Mutating a minibinder against reactive intermediate/imine deaminase

Target sequence: MKTKVTAKNAPAASGPFSHAVRANGLIFTSGQIGLTKEGKLLAGTLKDQIHQIMKNLQAVLKAADVTFADVVKTTIYVTDMSVYGDINEVYGSYFKDPFPAREVICVKALPLGATVEISLVAVDPSDTCCGGDCCDQCK

Starting binder sequence: NSIEIEEVEYEYDEDEEEYLIYIKYDGEEYKGDYFYDILALFDKNGHFLGAAQLDGDEELEELINANPDKFIEEIKKIVKRLLLKVENQ

Folding the sequences together gives this model.
Amino acid sequence: MKTKVTAKNAPAASGPFSHAVRANGLIFTSGQIGLTKEGKLLAGTLKDQIHQIMKNLQAVLKAADVTFADVVKTTIYVTDMSVYGDINEVYGSYFKDPFPAREVICVKALPLGATVEISLVAVDPSDTCCGGDCCDQCK
Amino acid sequence: NSIEIEEVEYEYDEDEEEYLIYIKYDGEEYKGDYFYDILALFDKNGHFLGAAQLDGDEELEELINANPDKFIEEIKKIVKRLLLKVENQ
Repeated sequence: MKTKVTAKNAPAASGPFSHAVRANGLIFTSGQIGLTKEGKLLAGTLKDQIHQIMKNLQAVLKAADVTFADVVKTTIYVTDMSVYGDINEVYGSYFKDPFPAREVICVKALPLGATVEISLVAVDPSDTCCGGDCCDQCK
Repeated sequence: NSIEIEEVEYEYDEDEEEYLIYIKYDGEEYKGDYFYDILALFDKNGHFLGAAQLDGDEELEELINANPDKFIEEIKKIVKRLLLKVENQ
């Protein structure tokens, strides 16, 4: 069974996708590009755009009642690997050790001419009893 | 580490559900967005300068209500850290 996550403070999901889907104690986000709430790519520096991506993702995580600390996997798509250092700087500001598993993939194009897209997988610790510390009999 | 933050003011933005932070340093104005335990800092032209989380397990949102002076102190520490990184680049 899966449930839809809708984030009112993320750019609208205008198409056949959800902001995120919750299933079996996991949250899978759609990829986010640097859209403003008005649905346009943010004008600005590359770092401005990467921060906008992280802010959009955080709005989705909030709607799912999880935080960046609950993220276990990130996937980062770029159209040019030269941006790798800027990604590490901005992206890294949102995480603490232990960092999520991660991959960065260079692709030919992204939606609307975006240069970076990021998706997340997070765990929801409140959805699992015997997978966590909630029950003595599981230990 | 000689950065001295002159003023910090804040207000709540109901539309964005975040705190807007106004900082004065060295005669210049900086803006911050505080949301979900992250402070993002911008220059006066709106360009991103950096972001940082609180040190430790404090929840600044709870602190805003209970002890605004300590909230201001924690914001100043984060802003000093971010501005030092910018000046050393």

None of these binders has been made or tested, so all structures and binding effects are predictions.

Q: Is Glu16Ala/Phe35Gln/Ala51Val/Ala52Lys predicted to bind less well than the starting design, our first incumbent?

A: Yes, far less well, with no reliable binding pose. In the incumbent, binder loop residue Glu16 forms a salt bridge with target Lys37, while strand residue Phe35 rests against target His51, Lys55 and Gln58. Losing that charge and ring may hurt, but four simultaneous mutations obscure the cause.

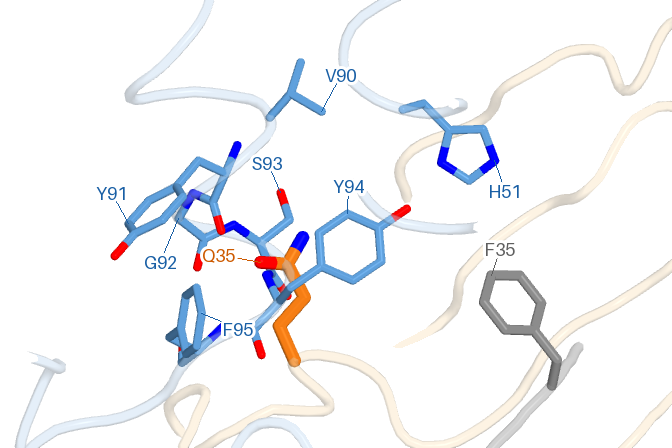
Phe35Gln overlaid on the incumbent's pose near target His51 and Tyr94, with the old side chain gray, the new one orange and target residues blue. The close-ups each come from a single predicted structure, whose polar contacts are dashed; the text goes by what most predictions agree on, which may be fewer bonds.

Q: Is Glu16Thr/Glu17Leu/Ala51Thr/Leu54Tyr a predicted improvement or regression?

A: A large regression, with no dependable pose. The incumbent's Glu16 and Glu17 pair with target Lys37, Lys8 and Lys62, and neutral replacements cannot form those salt bridges. Binder Ala51 and Leu54, which hydrogen-bond through their backbones to target Ser93 and Lys96, also grow bulkier.

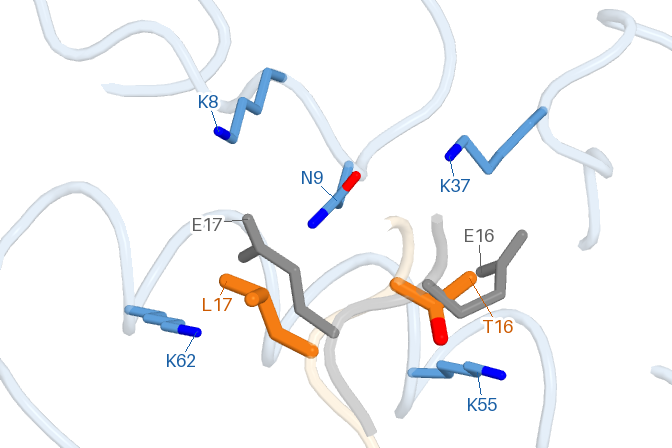
Glu17Leu and Glu16Thr overlaid on the incumbent's pose near target Lys8, Lys37 and Lys62.

Q: Evaluate Glu16Trp/Glu17Tyr/Phe48Asp/Gln53Lys: a better, worse or equivalent predicted binder?

A: Much worse, and the model cannot place it. Binder loop residue Phe48 normally lies against target Lys47, Asp48, His51 and Val90. Aspartate removes the ring and brings negative charge near the target's Asp48, a plausible penalty alongside the loss of both glutamates.

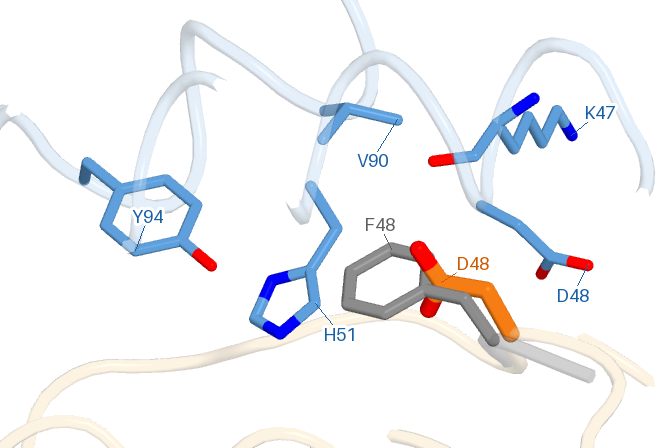
Phe48Asp overlaid on the incumbent's pose near target Asp48, His51 and Val90.

Q: Is Glu17Asp/Glu18Asp/Tyr36Phe/Gln53Asp expected to be a poorer binder than the incumbent?

A: Yes, far poorer, without a trustworthy pose. The incumbent's Glu18 reaches target Lys55, its Tyr36 leans on target Gln58 and Lys62, and its Gln53 hydrogen-bonds to the target's Tyr94 backbone. Even modest changes in reach and polarity may add up.

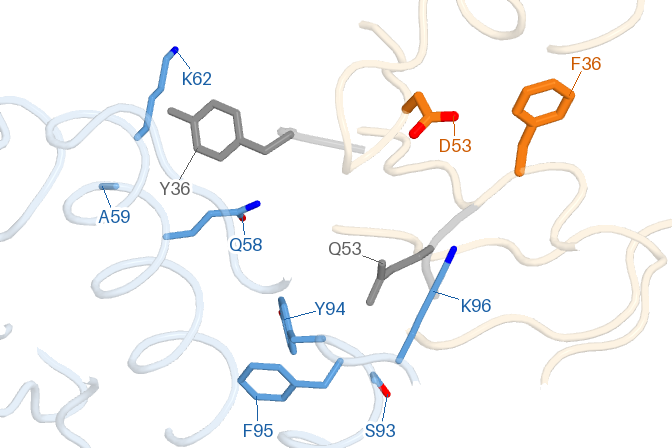
Tyr36Phe and Gln53Asp overlaid on the incumbent's pose near target Gln58, Lys62 and Tyr94.

Q: Is Asp33Ser/His47Ala/Phe48Ile/Gln53Arg predicted to outperform the incumbent?

A: No, it underperforms badly, and its placement is uncertain. The mutations remove the side chains that link binder Asp33 to target Lys55 and binder His47 to target Asp48. Arginine near target Lys96 could add repulsion.

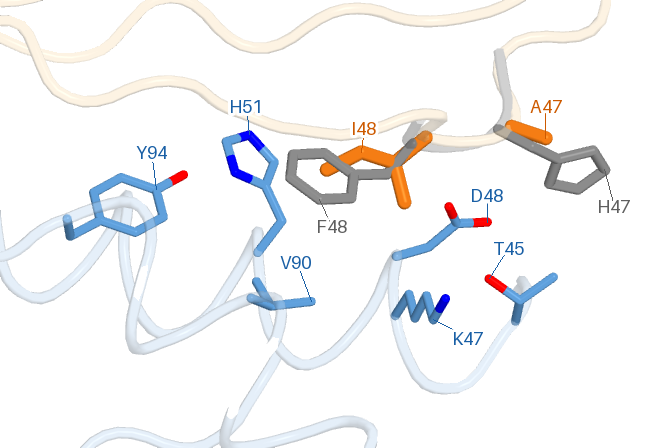
Phe48Ile and His47Ala overlaid on the incumbent's pose near target Thr45, Asp48 and His51.

Q: Does Phe48Trp/Gln53Asn bind less well in the model?

A: Yes, much less well, with no convincing pose. It enlarges the ring beside target His51 and Val90 and shortens the amide that reaches target Tyr94. Either could disturb the fit.

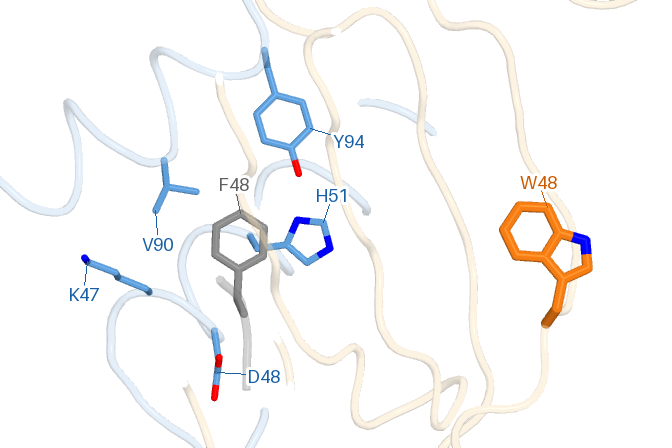
Phe48Trp, from the double mutant, overlaid on the incumbent's pose near target His51 and Val90.

Q: Is Phe48Trp alone a predicted improvement or regression?

A: A large regression, again without a reliable pose. This single mutation is enough to undo the modelled complex, perhaps because the starting arrangement cannot accommodate a larger ring against target His51 and Val90.

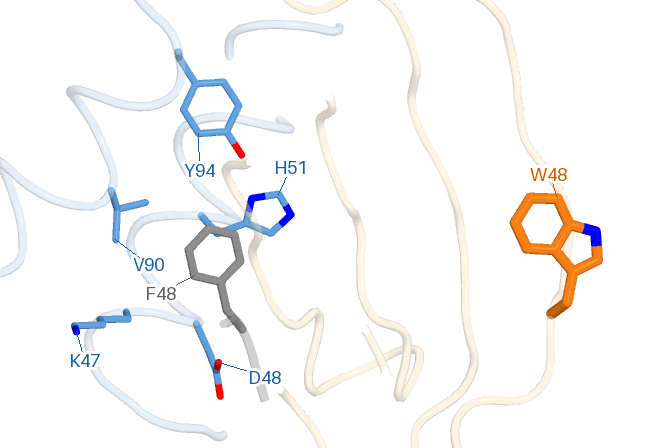
Phe48Trp overlaid on the incumbent's pose near target Lys47, His51 and Val90.

Q: Evaluate Tyr10Trp/Phe35Trp: is predicted binding better, worse or equivalent?

A: Far worse, and no clear pose emerges. Binder Tyr10 has no lasting target contact, whereas Phe35 lies against a target helix. The extra bulk could affect either the binder's fold or the interface.

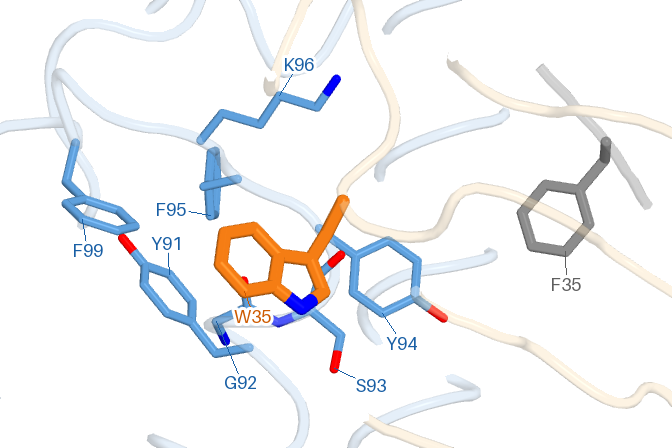
Phe35Trp overlaid on the incumbent's pose near target Tyr94, Phe95 and Lys96.

Q: Is Phe35Trp/Tyr36Glu/Phe48Trp/Gln53Asn predicted to be a poorer binder?

A: No, it is a better binder and becomes the incumbent. Binder Trp35 hydrogen-bonds to target Gln58, and Glu36 adds a salt bridge to target Lys62 where tyrosine only packed. Binder Trp48 extends to target Glu89 and Ser93 and hydrogen-bonds to target Tyr94. Binder Asn53 gains backbone hydrogen bonds with target Ser93 and Lys96.

Three of these mutations appeared in designs that fared poorly, so their value seems to depend on context. Tyr36Glu is the newcomer, but it is not tried alone.

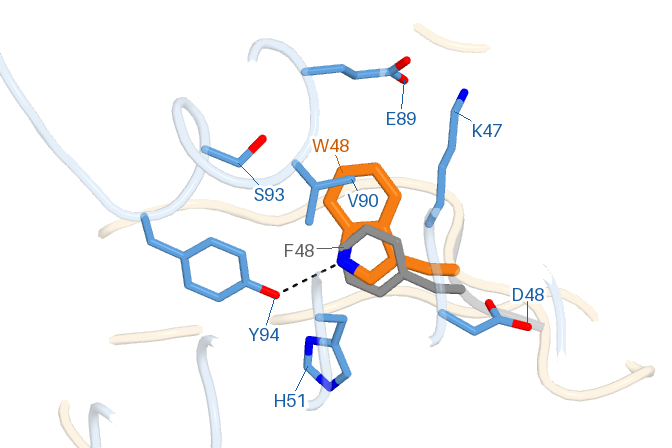
Phe48Trp among target Lys47, His51, Glu89, Val90, Ser93 and Tyr94.

Q: Is Glu18Thr/His47Arg expected to outperform the new incumbent?

A: No, it underperforms. Threonine loses the salt bridge to target Lys55, although binder Glu16 picks one up. Arginine only grazes target Thr45 and Asp48, where histidine packed and hydrogen-bonded to the aspartate. Either loss could matter.

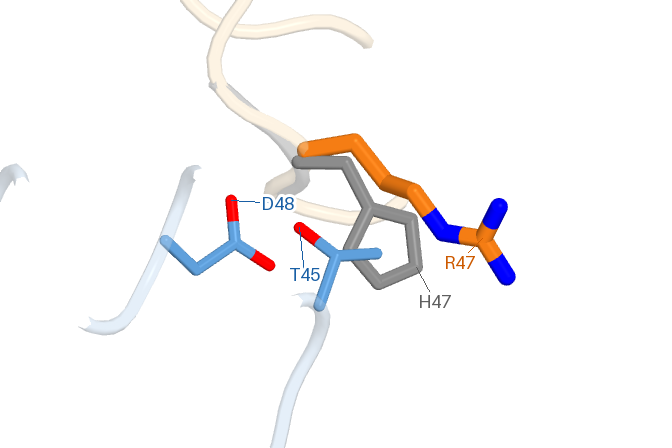
His47Arg beside target Thr45 and Asp48.

Q: Is Glu36Phe predicted to bind less well?

A: Yes, far less well, with no dependable pose. Phenylalanine cannot keep the glutamate's salt bridge to target Lys62. This isolated change suggests that the binder's loop suits an acid better than a hydrophobic ring here.

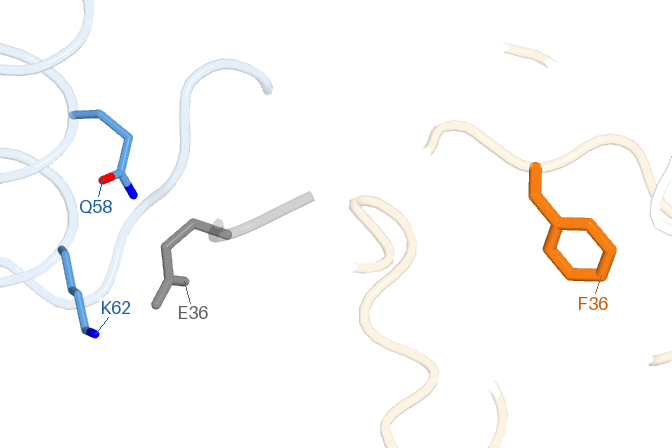
Glu36Phe overlaid on the incumbent's pose near target Gln58 and Lys62.

Q: Is Glu36Tyr/Ala40Ser/Trp48Phe/Asn53Ile a predicted improvement or regression?

A: A regression. Binder Tyr36 touches target Thr67 instead of pairing with Lys62, and the smaller ring at binder position 48 loses target Lys47, Glu89, Ser93 and Tyr94. Binder Ile53 still packs but lacks the asparagine's hydrogen bonds. Like the alanine before it, binder Ser40 hardly meets the target.

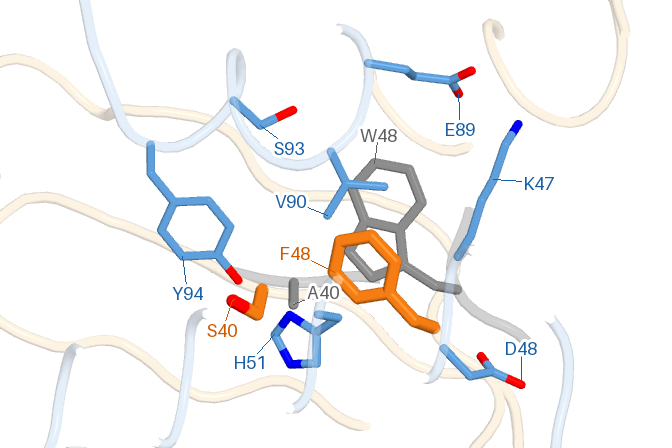
Trp48Phe and Ala40Ser near target His51, Val90 and Tyr94.

Q: Evaluate Glu18Trp/Asp33Glu/Ile38Leu/His47Arg: better, worse or equivalent in the model?

A: Much worse. Binder Glu33 and Arg47 gain salt bridges to target Lys55 and Asp48, and Leu38 still packs against target Phe68 and Tyr94. However, binder Trp18 merely rests on target Lys55, Trp35 loses its hydrogen bond to target Gln58, and Glu36 leaves target Lys62. The new charge pairs apparently do not compensate.

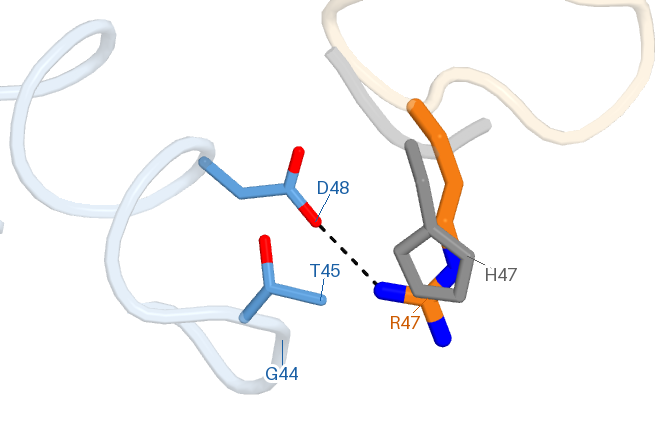
His47Arg near target Gly44, Thr45 and Asp48.

Q: Is Ala51Gly predicted to be a poorer binder?

A: No, it is better and becomes the incumbent. This strand position gives up its packing against target Tyr94 and just brushes target Ser93. Elsewhere, binder Glu17 loses its salt bridges and Trp35 leaves target His51, while backbone hydrogen bonds form from binder Asp15 to target Asn9 and from binder Glu16 and Glu17 to target Lys62. Removing the methyl group may let the binder settle differently.

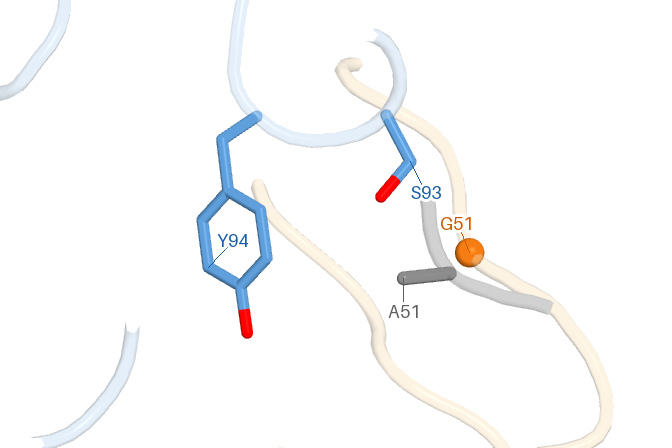
Ala51Gly beside target Ser93 and Tyr94.

Q: Is Glu17Asp/Leu54Glu expected to outperform that design?

A: Yes, it outperforms it and takes over as incumbent. Binder Asp17 keeps the backbone hydrogen bond to target Lys62, which needs no long side chain. Binder loop position 54 has little contact with target Lys96 before or after, but neighboring Asp55 gains a salt bridge to that lysine. A more acidic loop may help, though neither mutation is isolated.

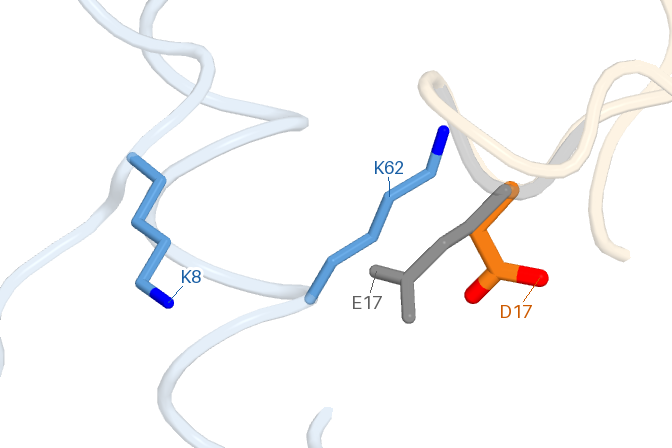
Glu17Asp near target Lys8 and Lys62.

Q: Does Tyr10Phe/Phe42Val bind less well in the model?

A: No, about as well, so the incumbent stays. Binder position 10 remains off the interface, and valine gives up most of the phenylalanine's contact with target His51. That contact may be dispensable, or offset by new ones, including a hydrogen bond from binder Glu18 to target Gln58.

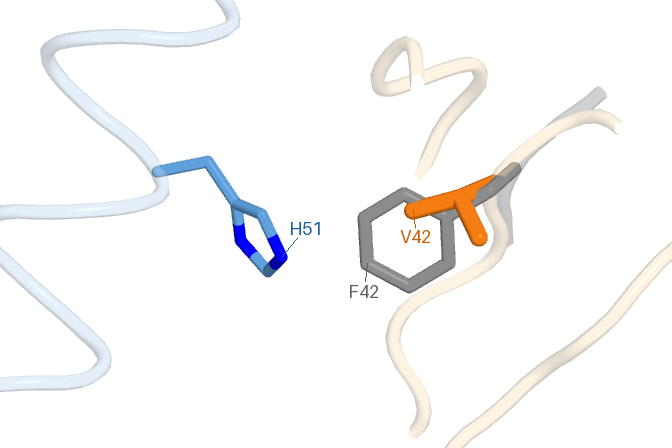
Phe42Val beside target His51.

Q: Is Tyr10Phe/Lys80Glu a predicted improvement or regression?

A: Neither; it performs on par and is not kept. Binder position 10, on a strand, and position 80, on a helix, have no steady target contact before or after, which may explain why even a charge reversal matters little.

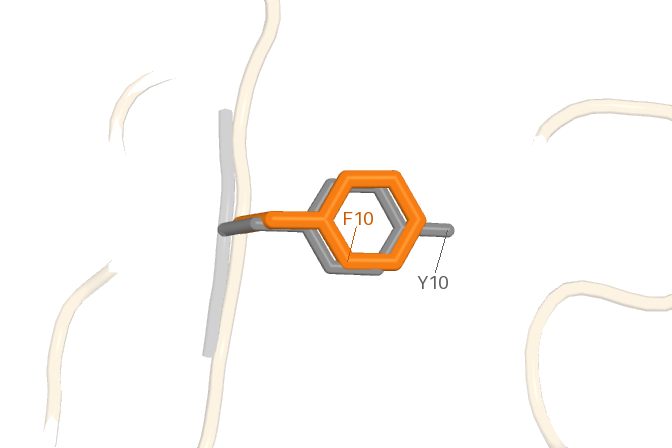
Tyr10Phe, with no target residue close enough to draw.

Q: Evaluate Trp35Lys: a better, worse or equivalent predicted binder?

A: A worse binder. The incumbent's Trp35 now spans target Gln58, Lys62, Thr67 and Phe68, and lysine retains only Gln58. Binder residues 15 to 17 also lose their backbone hydrogen bonds to target Asn9 and Lys62. The broad ring seems to hold this region in place.

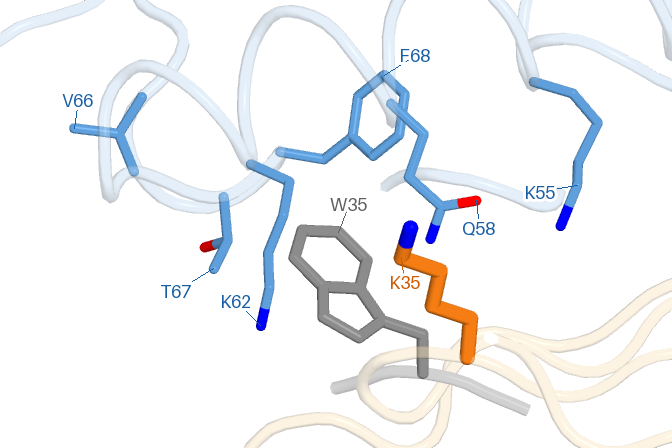
Trp35Lys near target Gln58, Lys62, Thr67 and Phe68.

Q: Is Glu16Tyr/Trp35Asp predicted to be a poorer binder?

A: Yes, a poorer binder. Binder Tyr16 only leans on target Lys37, where glutamate formed a salt bridge. Binder Asp35 pairs with target Lys62 but loses target Thr67 and Phe68. Neither charge has succeeded at position 35, which suggests that surface coverage matters more, although the accompanying mutation clouds this case.

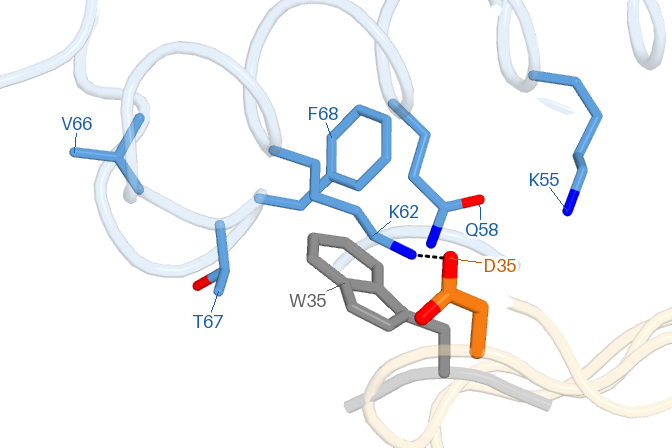
Trp35Asp near target Gln58, Lys62, Thr67 and Phe68.

The best design overall is Glu17Asp/Phe35Trp/Tyr36Glu/Phe48Trp/Ala51Gly/Gln53Asn/Leu54Glu. It is predicted to bind far better than the starting design, with a confidently modelled interface.

Final binder sequence: NSIEIEEVEYEYDEDEDEYLIYIKYDGEEYKGDYWEDILALFDKNGHWLGGANEDGDEELEELINANPDKFIEEIKKIVKRLLLKVENQ

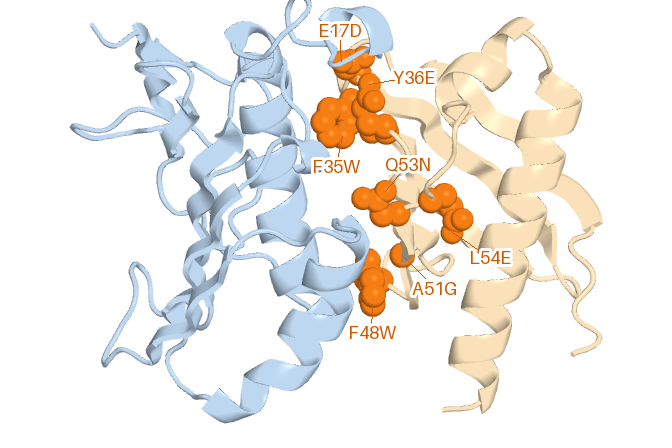
The final complex, with the target pale blue, the binder pale orange and side chains that differ from the start as orange spheres.

The predictions favor two broad aromatic anchors on the binder: Trp35 across target Gln58, Lys62, Thr67 and Phe68, and Trp48 against target Lys47, His51, Glu89 and Val90. Between them, hydrophobic binder Ile38 covers target Phe68 and Tyr94. Glycine is favored at binder position 51, and Asn53 hydrogen-bonds to the backbone of target Ser93 and Tyr94.

Around these anchors, the modelled target suits acidic partners. Binder Glu16 pairs with target Lys37, Glu18 with Lys55 and Lys62, Asp33 with Lys55, and Asp55 with Lys96. Glutamate is also favored at binder position 36, although it ends up against target Thr67 without its earlier salt bridge. Binder His47 supplies a hydrogen bond to target Asp48.

The predictions argue against a charged residue at binder position 35 or phenylalanine at 36 and, less directly, against arginine at 47 or removing the acids at 16 and 18. They also caution against adding the anchors piecemeal, since Trp48 fares poorly alone and is favored only together with the changes at 35, 36 and 53.